Client: Which surface does the binder cover? The target is ribonuclease P protein component 4 from Methanosarcinales, possibly just one domain of it, and the binder is a 93-residue miniprotein.

Target: MRRKNKKEWIREMAHKRIRLLFKLAEESFEKAPRLSNRYVQLAKKISMRHRIRMPRALKRRICKECGTFLVPGSNCRIRIRNDRILTTCLECGMIMRIPF

Starting binder: DDEDEDDEKAEAKNELLEQAMEVLIEMFEDQLEEIEDYDDESRERIWEGFKQMAIESFREYAKENGLDSDKELKKFIKKMDKAYKKFLKKLKQ

Structure prediction before any mutation:
Amino acid sequence: MRRKNKKEWIREMAHKRIRLLFKLAEESFEKAPRLSNRYVQLAKKISMRHRIRMPRALKRRICKECGTFLVPGSNCRIRIRNDRILTTCLECGMIMRIPF
Amino acid sequence: DDEDEDDEKAEAKNELLEQAMEVLIEMFEDQLEEIEDYDDESRERIWEGFKQMAIESFREYAKENGLDSDKELKKFIKKMDKAYKKFLKKLKQ
Repeated sequence: MRRKNKKEWIREMAHKRIRLLFKLAEESFEKAPRLSNRYVQLAKKISMRHRIRMPRALKRRICKECGTFLVPGSNCRIRIRNDRILTTCLECGMIMRIPF
Repeated sequence: DDEDEDDEKAEAKNELLEQAMEVLIEMFEDQLEEIEDYDDESRERIWEGFKQMAIESFREYAKENGLDSDKELKKFIKKMDKAYKKFLKKLKQ
């Protein structure tokens, strides 16, 4: 089966690059948290350039206010209420409310 | 006695792989400017990840089209490495 057109292929590769950058951010967080922030900001830039909707699981790993890479138990707090997940960024205080 | 037709099909499939290489190379060359400001180790980690991803995509593309990609994959890897070395040389000027 042939691959789809060039534009769609470029977008698929951009999705893979985004996932890689989040993996790198996770691996670098303990020793270089600022580098982790740079990785996810690059992923966001790729997403915007190629008009890609980032998967919600990855998007929730970036603070909407300050852009920090969020690591539960370290720089953010997660609470579960009835029908919502509340993620508090400890770097800036932003609370992201995510429905189930 | 279908040798001429088989040669035309092989050439068409070879062109398909060459076009895929060009798309992938262009895609990752465009990314190089975005990683200029990283330290050498981080830049190498990003590029190596992108390179492995491109290799996997090339293999998948060849498989989806019923193509043997081993020879063309070696050519592709050399092109990726050359592009990165050229970028590093430019960066040090």

Consultant: It covers a mostly helical face near the target's N-terminus, where hydrophobic residues such as W9, M13, L20 and Y39 lie among lysines and arginines. Two binder helices and their connecting loop rest against it. Every structure and outcome here is computed, with no measured affinity behind it.

Client: Each step makes its swaps in the current lead, initially the starting binder. Is F50M+M53K+N65Y a help, a hindrance, or neither?

Consultant: A large hindrance, as predicted, with no reliable pose. In the lead, binder F50 and M53 in helix 2 pack against the target's R17 and L20, while N65 only grazes its N-terminus. Lysine at 53 may be repelled by the target's K16 and R17, though no swap is isolated.

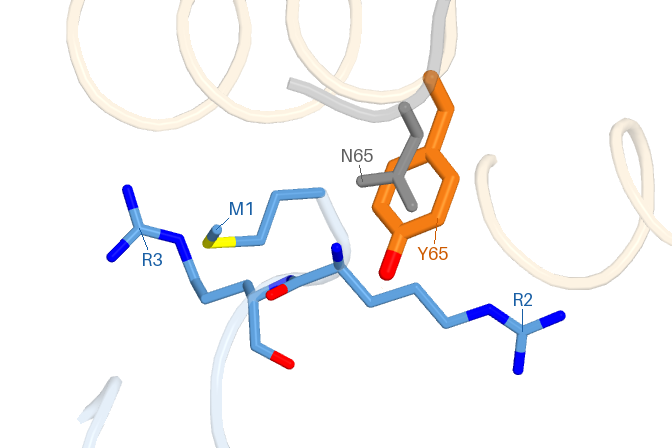
N65Y near target M1, R2 and R3, overlaid on the earlier pose, with the old side chain gray, the new one orange and target residues blue. Throughout, dashed lines are the polar contacts of just the one model drawn; the text follows the consensus of the predictions, so the two can differ.

Client: Does A20V+E60Y raise, lower or preserve binding?

Consultant: It lowers predicted binding. Valine in helix 1 meets the target's W9 as alanine does, while tyrosine in helix 2 gives up a salt bridge to the target's K16. Either the added bulk or the lost charge could be responsible.

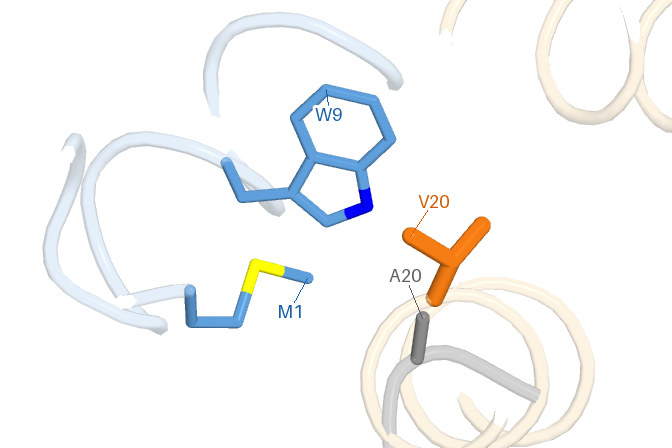
A20V with target M1 and W9.

Client: Does Y38K+I46T make the binder stick better?

Consultant: No, predicted binding is far worse, and no pose is dependable. The binder's loop residue Y38 normally lies against target L35, R38 and Y39 and hydrogen-bonds to the R38 backbone. Binder I46 also touches target Y39, so both swaps probably strip hydrophobic cover from one patch.

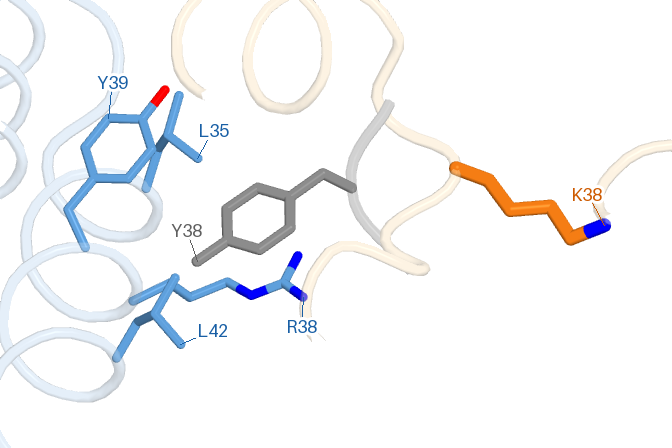
Y38K overlaid on the earlier pose, with target L35, R38, Y39 and L42.

Client: What is your verdict on V23A+Y38F?

Consultant: Neither help nor hindrance in the predictions, so the lead stays. Alanine in helix 1 keeps the target's K6 but loses W9. Phenylalanine gives up the hydrogen bond, retains the packing and adds target L42, suggesting that the ring matters more than the hydroxyl.

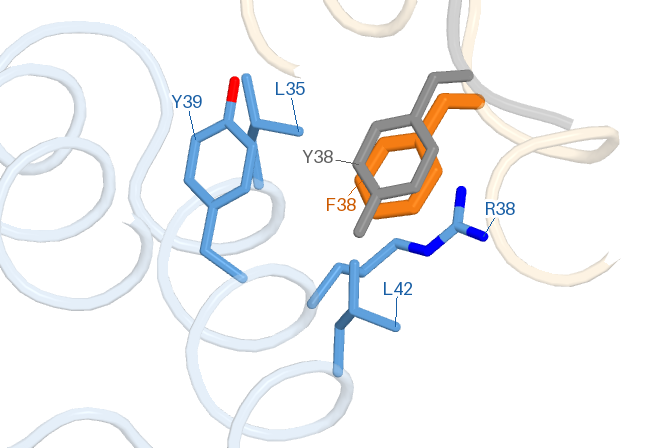
Y38F with target L35, R38, Y39 and L42.

Client: Which way does E34M+E60S move binding?

Consultant: Predicted binding is preserved, and the lead stands. Methionine in helix 1 still touches the target's L42 and replaces a salt bridge to its K45 with packing. Serine drops the bridge to target K16. Neither ion pair looks essential here.

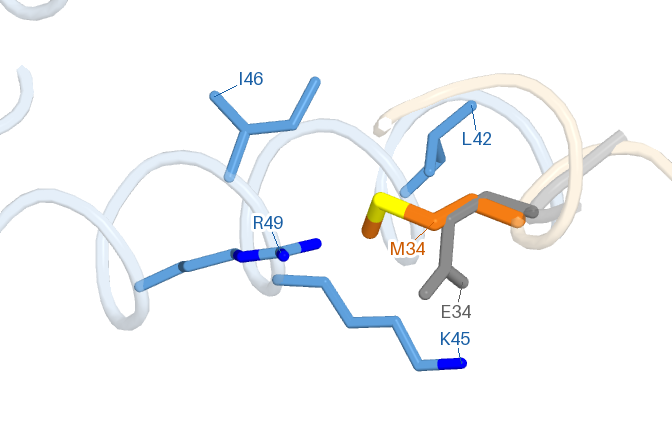
E34M with target L42, K45, I46 and R49.

Client: Is the grip any better with Y38A+R45M+E64S?

Consultant: No, it is predicted to be much worse, without a trustworthy pose. Alanine removes the loop's ring, and methionine cannot make binder R45's salt bridge to target E27. Binder E64 hardly reaches target M1, so the first two swaps are likelier causes.

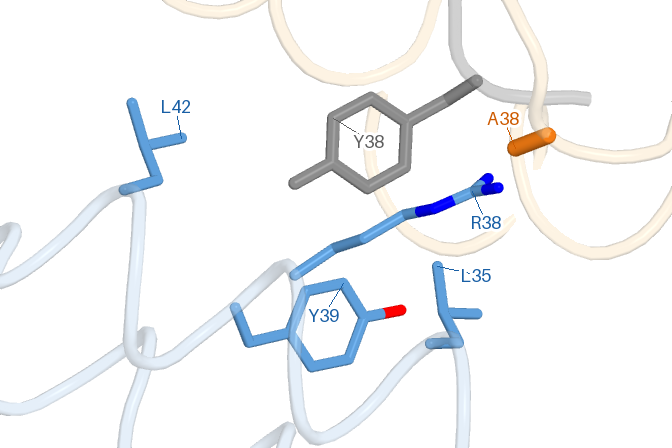
Y38A with target L35, R38, Y39 and L42.

Client: Does M27S+M53R help or hinder?

Consultant: It hinders greatly in the model, which again settles on no pose. Binder M27 covers target I10 and M13, a job for which serine is small and polar. Arginine at 53 would bring positive charge beside target K16 and R17, as lysine would. Both could contribute.

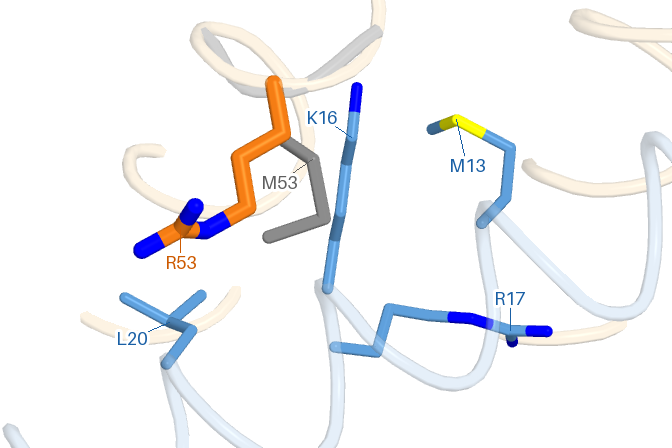
M53R overlaid on the earlier pose, with target M13, K16, R17 and L20.

Client: Does binding rise, fall or hold with F28Y+D30S+E64P?

Consultant: It falls sharply, by prediction. Tyrosine in helix 1 keeps the target's R17 but loses M13, as does binder M53. Serine, like aspartate, only brushes target R49, and proline packs against target M1. Uncovering M13 may hurt, and proline could strain helix 2.

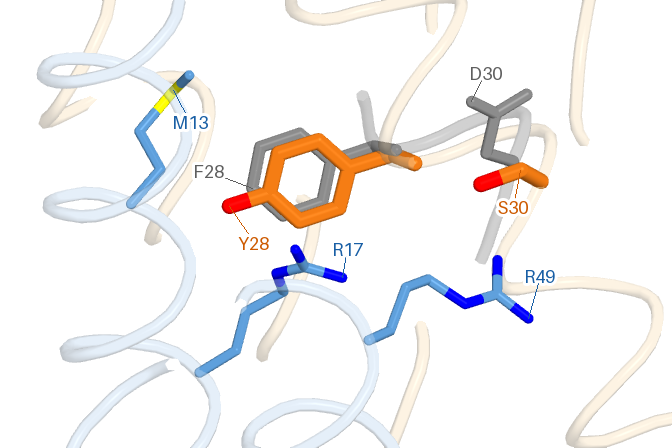
F28Y and D30S with target M13, R17 and R49.

Client: Does D30E+Q31T+R45K tighten binding?

Consultant: Yes, predicted binding improves, and this becomes the current lead. The contacts don't readily explain why. Threonine loses glutamine's hydrogen bond to target R17 and its packing on I46, lysine loses the bridge to target E27, and glutamate scarcely reaches target R49. Binder D37 gains a salt bridge to target R38, while binder E60 loses its own to K16.

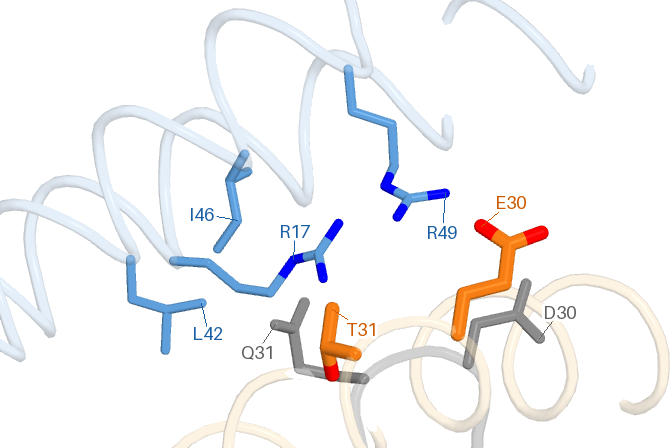
Q31T and D30E with target R17, L42, I46 and R49.

Client: How do you judge I35K+F58H?

Consultant: A predicted hindrance. Binder I35 in helix 1 just grazes target L42, but with lysine there the binder adopts a different pose, placing that charge near the target's R61. Position 58 has no steady target contact either way, so losing these hydrophobic residues may disturb the binder's own packing.

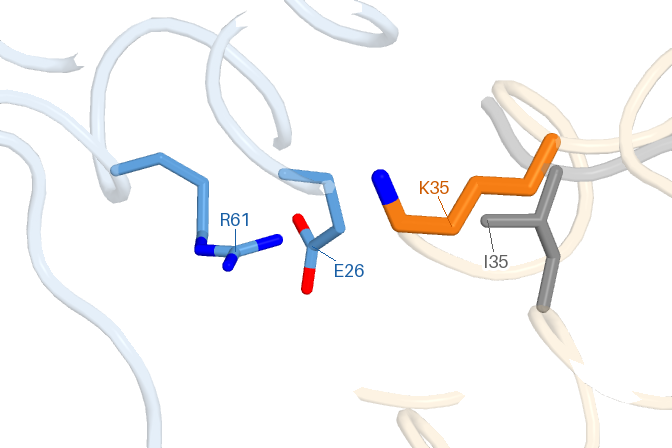
I35K with target E26 and R61, the old binder overlaid on the new pose.

Client: What does A54M+Y61R do to binding?

Consultant: It raises predicted binding, and the lead takes both helix 2 swaps. Methionine packs against the target's M13, which alanine hardly reaches. Arginine keeps tyrosine's contact with target W9 and adds a salt bridge to E12. Helix 1 contacts shift too: binder L16 and Q19 gain target W9 as binder L24 loses it. Both swaps plausibly contribute.

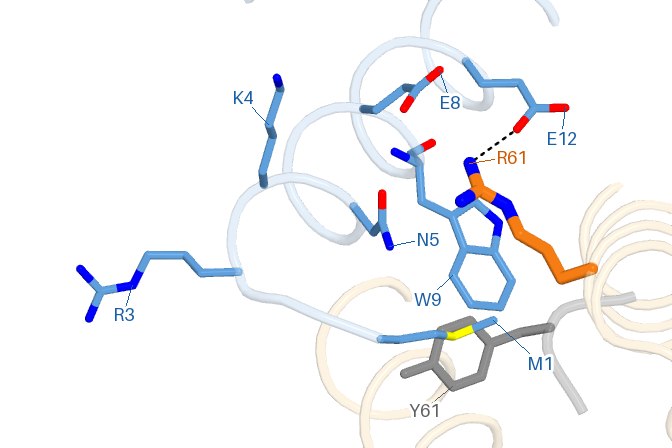
Y61R with target M1, R3, K4, N5, E8, W9 and E12.

Client: Does E22D+K45G give a firmer hold?

Consultant: No, the modelled hold is far weaker. The shorter aspartate in helix 1 still touches target K6 but loses the salt bridge. Glycine abandons the contact that binder K45 now makes with target L24, and its flexibility may loosen helix 2.

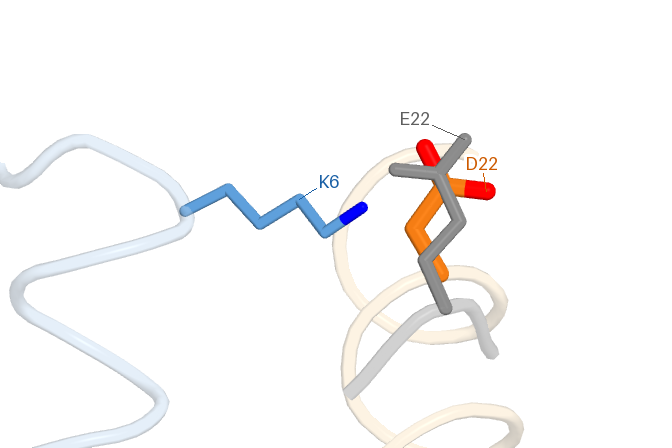
E22D with target K6.

Client: Is M27E+Y38W a help, a hindrance, or neither?

Consultant: Neither, in the predictions, so it isn't kept. Glutamate trades packing on target M13 and R17 for contact with I10 and a salt bridge to R17. Tryptophan covers the same patch as tyrosine, plus target L42, without the hydrogen bond. The site seems open to different rings.

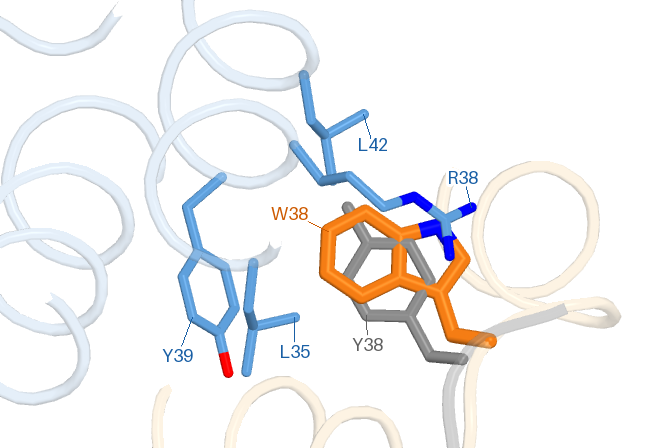
Y38W with target L35, R38, Y39 and L42.

Client: Does A20V+Y38K raise or lower binding, or leave it alone?

Consultant: The prediction is lower. Valine still meets target W9, though binder L16 and Q19 lose it. Lysine makes no lasting contact with the aromatic ring's patch, perhaps repelled by target R38. Each swap also appears in an earlier setback, so blame stays shared.

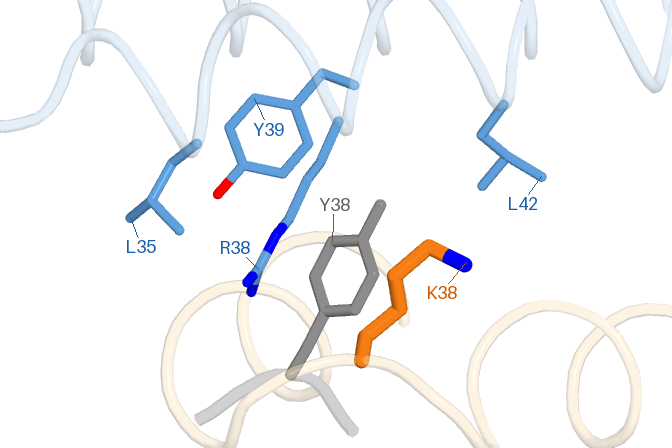
Y38K with target L35, R38, Y39 and L42.

Client: Does the binder stick better with V23F+S57Y?

Consultant: No, it is expected to stick far less well. Both rings reach the target's M13, but serine's hydrogen bond from helix 2 to target W9 disappears, along with binder L16 and A20 packing there. I infer crowding around W9.

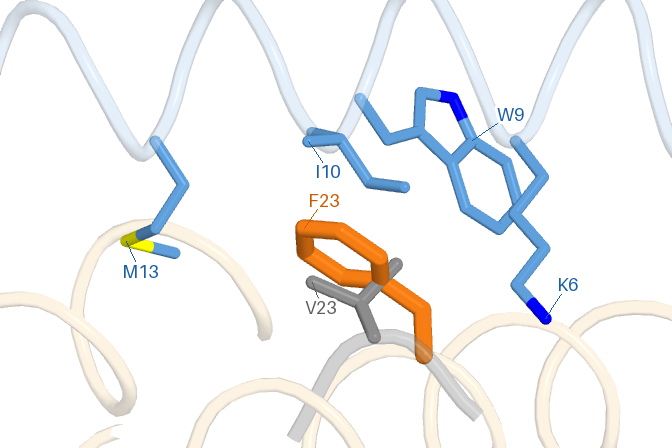
V23F with target K6, W9, I10 and M13.

Client: What is the verdict on D37M+K45Y+F50V?

Consultant: A large predicted hindrance. Methionine in the loop, like aspartate, only skims target R38. Tyrosine keeps target L24 and adds a hydrogen bond to E27. Valine, however, loses phenylalanine's packing on target R17, and binder S42 leaves target L35. Those losses may outweigh the new bond.

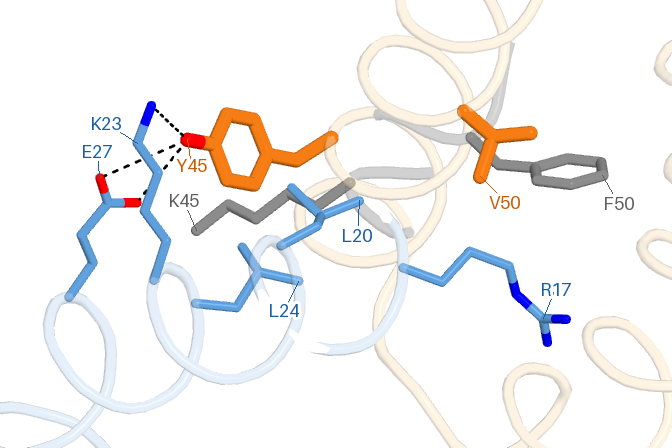
K45Y and F50V with target R17, L20, K23, L24 and E27.

Client: Where does F50N+M53L take binding?

Consultant: Upward, as computed, making this the current lead. Asparagine still packs against target R17, so position 50 needn't be aromatic. Leucine keeps methionine's contacts with target K16, R17 and L20. Elsewhere, binder E33 gains a salt bridge to target R49 and E34 reaches target I46, while a few other contacts lapse. A subtle reseating may explain the gain.

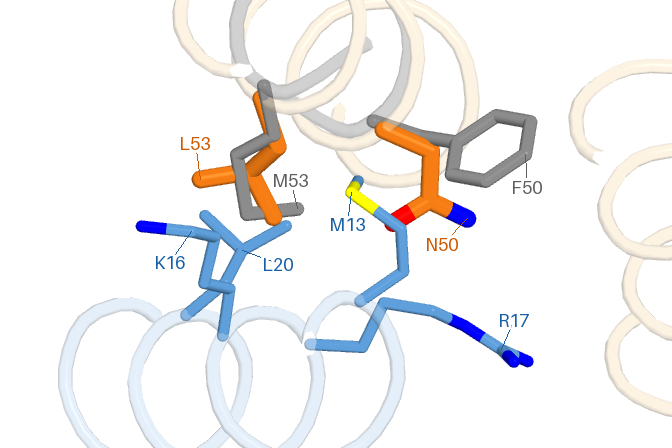
M53L and F50N with target M13, K16, R17 and L20.

Client: Does Q19M+Y38F improve the hold?

Consultant: No, predicted binding stays roughly level, and the lead is unchanged. Methionine in helix 1 adds target N5 and K6 to its W9 contact, and phenylalanine again exchanges the hydrogen bond for target L42. Extra contacts evidently need not bring a gain.

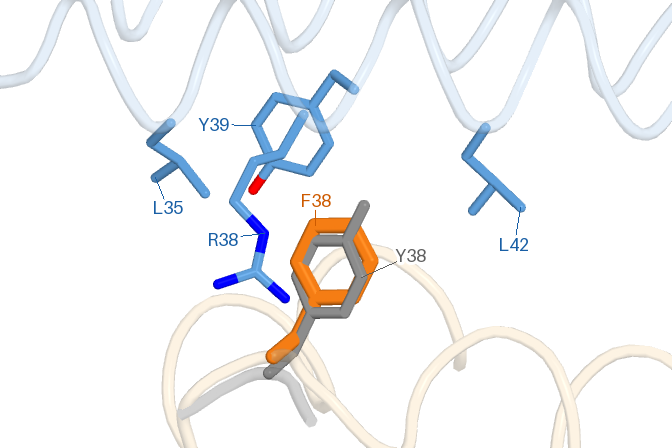
Y38F with target L35, R38, Y39 and L42.

Client: Which design is best overall?

Consultant: The one carrying D30E+Q31T+R45K+F50N+M53L+A54M+Y61R. Its modelled interface is confident, and it is predicted to bind far better than the start.

Final binder: DDEDEDDEKAEAKNELLEQAMEVLIEMFEETLEEIEDYDDESREKIWEGNKQLMIESFRERAKENGLDSDKELKKFIKKMDKAYKKFLKKLKQ

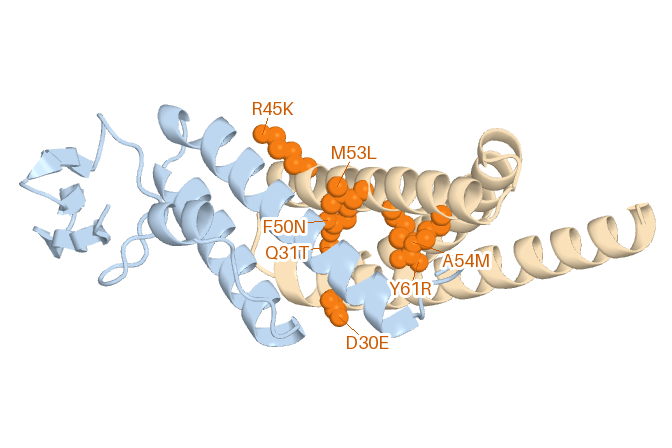
The final complex, with the target pale blue, the binder pale orange and side chains changed from the start as orange spheres.

Client: What does this target want from a binder?

Consultant: The predictions favor close packing around the target's W9 and M13, with compact residues at binder 20 and 23, serine at 57 for the hydrogen bond, methionine at 54, and arginine at 61 reaching target E12. In the middle, they favor leucine at 53 and a side chain at 50 that stays against target R17.

At the loop end, they favor an aromatic ring at binder 38 over target L35, R38 and Y39, supported by isoleucine at 46 and lysine at 45 on target L24. Glutamates at binder 30, 33 and 34 suit the target's basic R17 and R49, and one at 22 suits K6.

Poorly scoring designs suggest avoiding positive charge at 53, lysine or alanine at 38, large rings at 23 and 57 together, and glycine or proline in helix 2. Since swaps always come in groups, these preferences remain inferences.